The target is YhcF, a GntR-family DNA-binding transcriptional regulator from Staphylococcaceae: MSNLLNEKMPIYEQIRNWLADQIIDETLTEDDKIPSTNEIVTYFKVNHITVSKGVTELVDEGVLYKKRGVGMFVAEGAREKLLASRRQGFVENYLKPMLEEAKKLDLSESDIQKMIDKNGSESE

The starting binder is a 125-residue nanobody: QVQLVESGGGLVQAGGSLRLSCAASGRTSRLKASGWFRQAPGKEREFVAAINLLLDITYYADSVKGRFTISRDNAKNTVYLQMNSLKPEDTAVYYCAAALQFTDDYRDPNRADYWGQGTQVTVSS

Predicted starting complex, target first:
Amino acid sequence: MSNLLNEKMPIYEQIRNWLADQIIDETLTEDDKIPSTNEIVTYFKVNHITVSKGVTELVDEGVLYKKRGVGMFVAEGAREKLLASRRQGFVENYLKPMLEEAKKLDLSESDIQKMIDKNGSESE
Amino acid sequence: QVQLVESGGGLVQAGGSLRLSCAASGRTSRLKASGWFRQAPGKEREFVAAINLLLDITYYADSVKGRFTISRDNAKNTVYLQMNSLKPEDTAVYYCAAALQFTDDYRDPNRADYWGQGTQVTVSS
């Protein structure tokens, strides 16, 4: 249970990302209802406001839509939007920091490519 | 297309135990919830227990709390109902149900998309 959340980022953002992962992985697809706020609260043992904030961000982004009195549902095009956003975040959050560290370590682009080749083909 | 098959029913003395199984086959990857309902002769079908298949959150009718436990084996696509401390009032046909959507009301049989054929549980005094 506690292994699903960590202290490195705001809890509402972790819940947002967990929901987004279900959509990217196609566990939840277009027009599927997501679990209720109460169920998410129970699962993560966090307060309702924190869950609602994470869900609301996905609604504001057009990833989810609300049916009043019924719940939250996966929007048309949600997966594509999430993939586009994740790819942009990949450059900023992973690629750029990796390249900065590589520069500090005097690693050339060729060195990095060799590392990718060696590690990209292994299961671990 | 999903098929649900119950097993494990039978005759048992009051105070005894039974474990029901509900094996799901077909396109089960889209199932979001599963559960058990029961129907005694001359009565309406009533909710017993449900499980959210993504979060493993469980729900129980008040009449069975503390005595019955719903669980699942994801690898076997099977949901179980462990029934302990059985009473004559638990005598019914038990039906497995499954749903393609999460719901705020697992007690509502109209939220189920698939049903099994039922298995008889008889608890003698």

Residues are numbered sequentially along each chain, not by an antibody scheme. Every structure and effect described here is predicted, and none is measured.

The site combines a target loop, including Leu28, Thr29 and Asp32 through Pro35, with the helical residues Trp18, Glu39, Thr42 and Tyr43. The binder's CDR1 meets the loop through Arg30 and Lys32. CDR2 lays Leu54, Leu55 and Ile57 against the helical residues and Pro35, while CDR3 brings Gln101 and Phe102 to the loop. Binder Asn52, Tyr59 and Tyr106 hydrogen-bond to target Glu39. This design is the first lead, and each mutant is made from the current lead.

The binder bearing Y59H+Q101K is predicted to engage the target far less tightly than the current lead does. In the lead, binder Tyr59 hydrogen-bonds to target Glu39, and binder Gln101 rests on target Asp32 while bonding to the Lys33 backbone. The mutant has no reliably modelled position on the target. The shorter histidine may miss the carboxylate, or lysine may replace the amide poorly, but their effects cannot be separated.

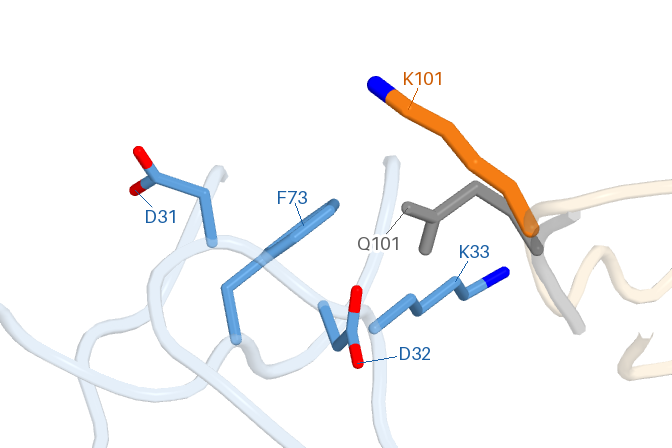
Q101K is overlaid on the earlier design's pose near target Asp31, Asp32 and Lys33, with the old side chain gray, the new one orange and target residues blue. Throughout, dashed lines are the polar contacts of just the one model drawn; the text goes by what most predictions agree on, which may be fewer bonds.

According to the structural model, D104Y greatly decreases binding to the target. Binder Asp104, in CDR3, only grazes target Lys33, Ser36 and Val70, yet with tyrosine no convincing complex forms. Such light contacts do not explain the loss, though the added bulk or missing charge might disturb CDR3.

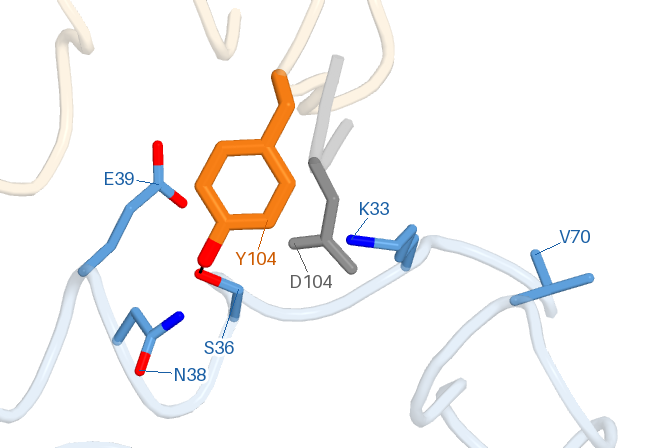
D104Y is shown near target Lys33, Ser36 and Val70.

Relative to the current lead, F102I+T103Q sharply weakens the predicted association. Binder Phe102 lies against target Ile34 and Pro35, while binder Thr103 brushes target Lys33. The mutant cannot be placed with confidence. A beta-branched isoleucine may fit this loop badly, but the longer glutamine could also be responsible.

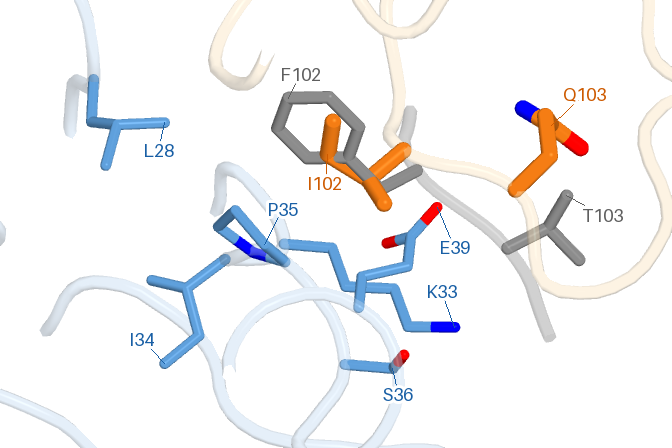
F102I+T103Q is shown with target Lys33, Ile34 and Pro35.

The binder bearing L54M is expected to engage the target more tightly than the current lead does. Binder Leu54 touches target Trp18 and Pro35; methionine keeps both and also reaches target Gln22 and Leu28. Its longer, flexible chain probably fills more of the space between helix and loop. L54M is carried forward.

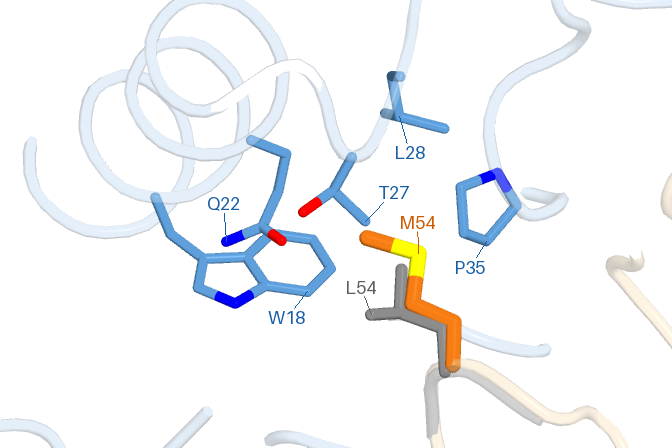
L54M is shown among target Trp18, Gln22, Leu28 and Pro35.

In the model, F102S+Y106N greatly decreases binding. In the lead, binder Phe102 covers target Ile34 and Pro35 and bonds through its backbone to target Lys33, while binder Tyr106 bonds to target Glu39. No dependable pose emerges for the mutant. Serine offers little nonpolar surface and asparagine lacks tyrosine's reach, so either could loosen CDR3.

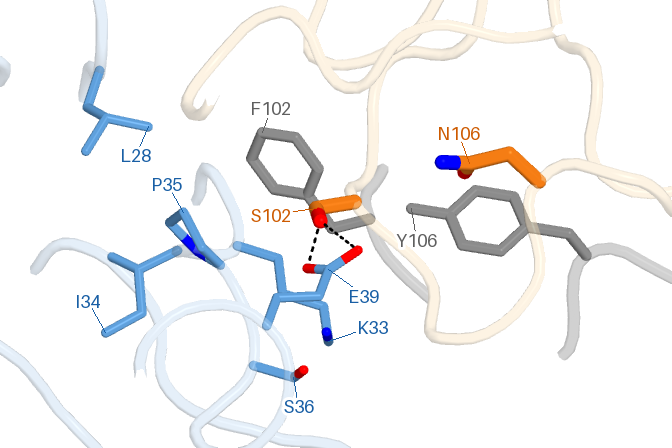
F102S+Y106N is shown with target Ile34, Pro35 and Glu39.

Compared with the current lead, I57R severely weakens the computed association. Binder Ile57 sits against target Glu39 and Thr42, and the arginine mutant has no well-defined placement. Although a nearby glutamate might seem to invite a positive charge, this spot appears to prefer a compact nonpolar group.

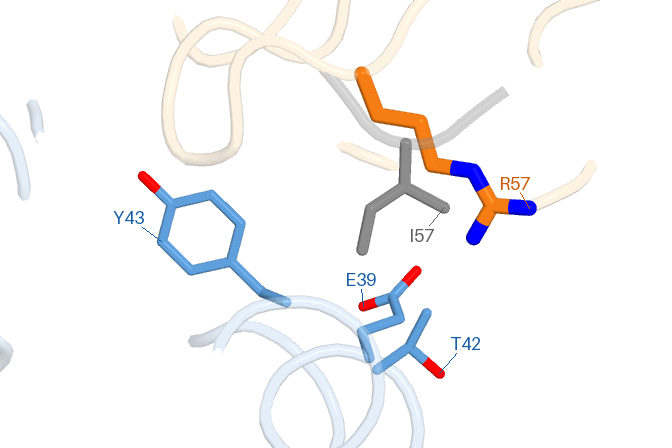
I57R is shown beside target Glu39, Thr42 and Tyr43.

With I57L+R107G, the binder is predicted to hold the target more tightly than the current lead does. Binder Leu57 meets target Glu39 and Thr42 just as isoleucine does, and neither arginine nor glycine at CDR3 position 107 makes a lasting target contact. The contacts therefore leave the gain unexplained. Both substitutions join L54M in the lead.

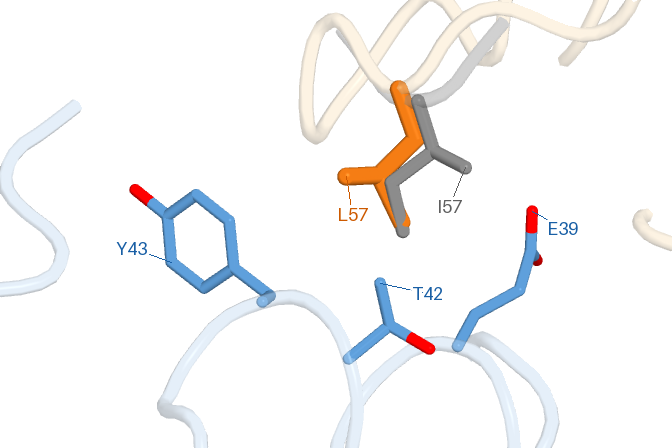
I57L is shown beside target Glu39, Thr42 and Tyr43.

According to the model, K32N greatly decreases binding. Binder Lys32 lies against target Asp32 and forms a salt bridge with it, whereas the mutant gives no trustworthy complex. Asparagine is shorter and neutral, so loss of that charge pair is the likely cause.

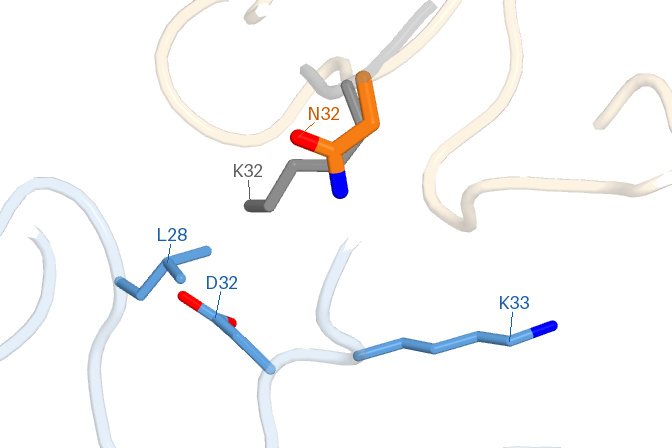
K32N is shown with target Leu28, Asp32 and Lys33.

Relative to the current lead, N52Y+F102K sharply weakens the predicted association. It replaces binder Asn52, a hydrogen-bond partner of target Glu39, and the ring that covers target Ile34 and Pro35. The mutant's pose is too uncertain to read. Tyrosine may crowd the glutamate, and lysine may put a charge against a nonpolar patch.

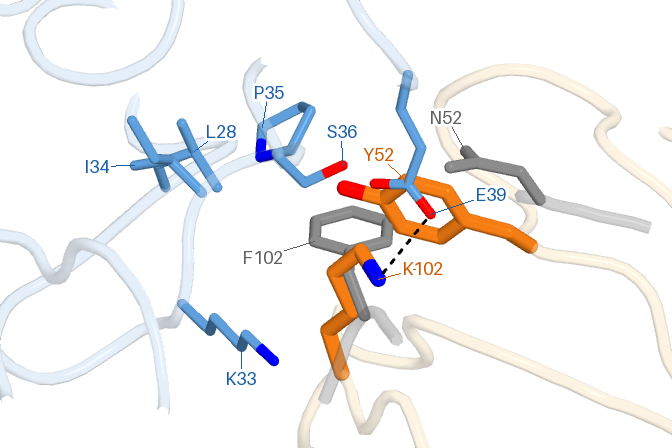
N52Y+F102K is shown with target Ile34, Pro35 and Glu39.

The binder bearing K32S+F102L is modelled as engaging the target far less tightly than the current lead does. Binder Ser32 loses the salt bridge to target Asp32 and finds no stable partner. Binder Leu102 keeps target Pro35 but gives up Ile34 and the backbone bond to Lys33. A hydrogen bond gained between binder Arg30 and target Thr29 does not compensate. Together with K32N, this suggests that the lysine matters, though the leucine's share is not isolated.

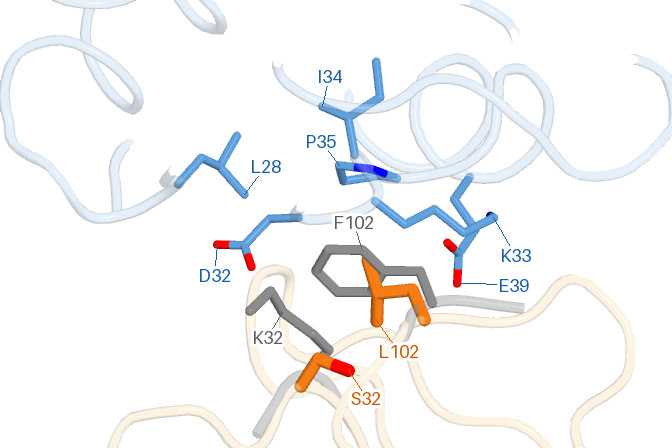
K32S+F102L is shown with target Asp32, Lys33, Ile34 and Pro35.

In the structural model, M54L+T103S leaves binding about the same. Binder Leu54 retains target Trp18 and Pro35 but loses Met1, Gln22 and Leu28, which methionine reaches in the current lead. Binder Ser103 skims target Lys33 and Glu39 as threonine does, and binder Lys32 picks up target Leu28. That contact or the serine may offset the loss of methionine. The lead is unchanged.

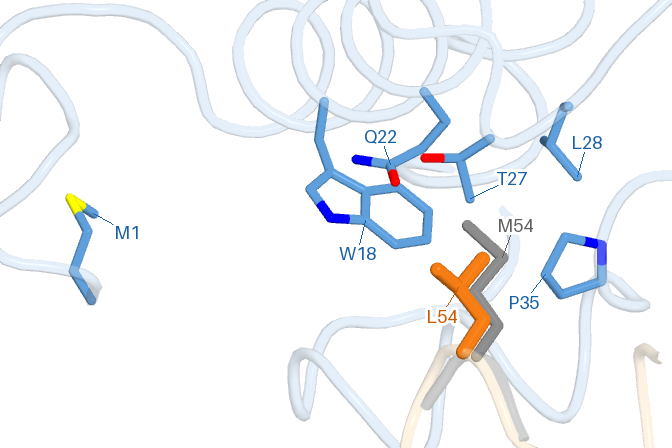
M54L is shown among target Met1, Trp18, Gln22, Leu28 and Pro35.

Against the current lead, R30G+F102V greatly weakens the computed association. Glycine removes the salt bridge from binder Arg30 to target Asp32, and binder Val102 leans on target Lys33 instead of Ile34 and Pro35. Binder Met54 leaves target Trp18, while binder Lys32 trades its packing against target Asp32 for a bond to the Thr27 backbone. Binder Gln101 gains contact with that aspartate. Such scattered changes suggest a shift of the whole interface, which either substitution could cause.

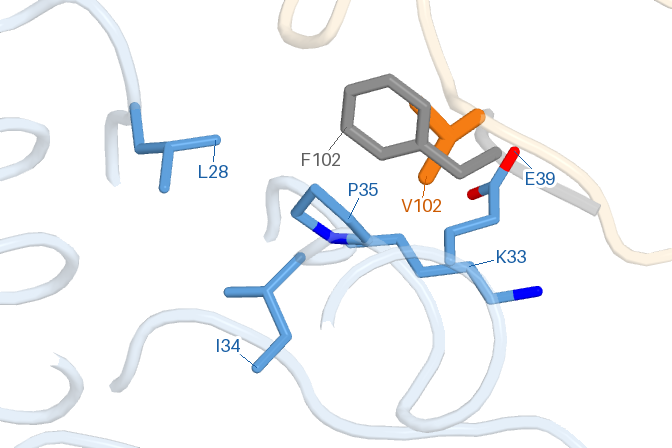
F102V is shown near target Lys33, Ile34 and Pro35.

The binder bearing M54L+L57I is expected to engage the target less tightly than the current lead does. Binder Leu54 again loses target Met1, Gln22 and Leu28, while binder Ile57 keeps target Glu39 and Thr42. Reduced packing at position 54 plausibly contributes. This mutant differs from the start only by R107G, so that glycine alone does not reproduce the lead.

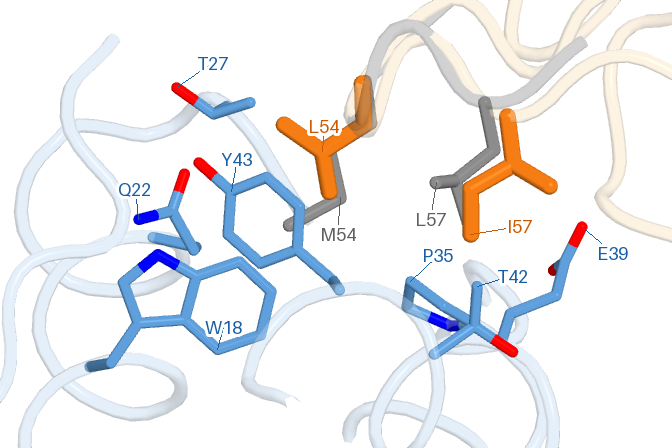
M54L+L57I is shown with target Trp18, Gln22, Glu39 and Thr42.

According to the model, L55V greatly decreases binding. Like leucine, binder Val55 touches target Trp18, Pro35 and Tyr43, but it no longer reaches Glu39. Binder Tyr59 and Tyr106 also stop packing against that glutamate, although binder Lys32 gains target Leu28. Leucine's extra length seems to help seat the group of side chains around the glutamate.

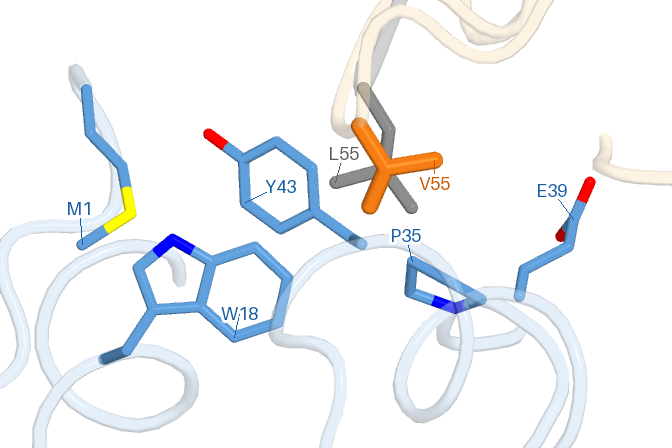
L55V is shown among target Trp18, Pro35, Glu39 and Tyr43.

Relative to the current lead, F102L+T103S strengthens the predicted association. Binder Leu102 keeps target Pro35 but drops Ile34 and the backbone bond to Lys33, and binder Ser103 brushes target Lys33 but no longer Glu39. In CDR1, Arg30 gains hydrogen bonds to the backbone of target Glu26 and Thr27. Binder Lys32 also bonds to the target Thr27 backbone, losing its packing against Asp32 while keeping the salt bridge. The smaller CDR3 side chains may let CDR1 settle onto the loop, but neither can take sole credit. Both are carried forward.

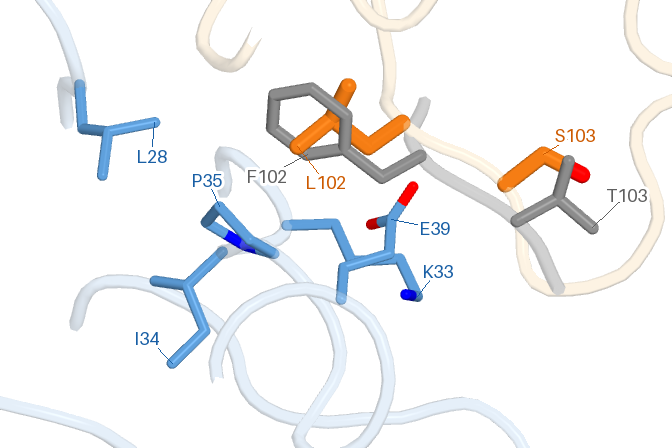
F102L+T103S is shown with target Lys33, Ile34, Pro35 and Glu39.

The best design overall carries L54M+I57L+F102L+T103S+R107G. It is predicted to bind far better than the start, with moderate confidence in the modelled interface. Its sequence is: QVQLVESGGGLVQAGGSLRLSCAASGRTSRLKASGWFRQAPGKEREFVAAINLMLDLTYYADSVKGRFTISRDNAKNTVYLQMNSLKPEDTAVYYCAAALQLSDDYGDPNRADYWGQGTQVTVSS

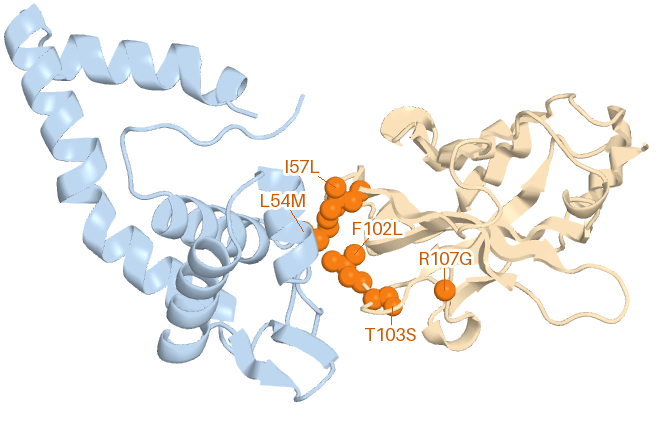
The final complex is shown with the target pale blue, the binder pale orange and the side chains that differ from the start as orange spheres.

The predictions favor a binder with positive charge facing the target loop and aliphatic side chains facing the helices. Binder Arg30 and Lys32 pair with target Asp32 and bond to the nearby backbone. In CDR2, a long, flexible Met54 reaches target Gln22, Leu28 and Pro35, binder Leu55 spans target Trp18, Pro35, Glu39 and Tyr43, and binder Leu57 covers target Glu39 and Thr42. Binder Asn52, Tyr59 and Tyr106 supply hydrogen-bond donors to that glutamate, while binder Gln101 bonds to the backbone of target Asp31 and Lys33. Binder position 102 appears to need a nonpolar side chain that reaches target Pro35: phenylalanine, or leucine when accompanied by binder Ser103 and Lys32.

The clearest things to avoid in the binder are a short neutral residue at 32, valine at 55, arginine at 57 and tyrosine at 104. The predictions also disfavor isoleucine, valine, serine or lysine at 102, and the replacements tried for Arg30, Asn52, Tyr59, Gln101 and Tyr106, although that evidence comes only from paired substitutions.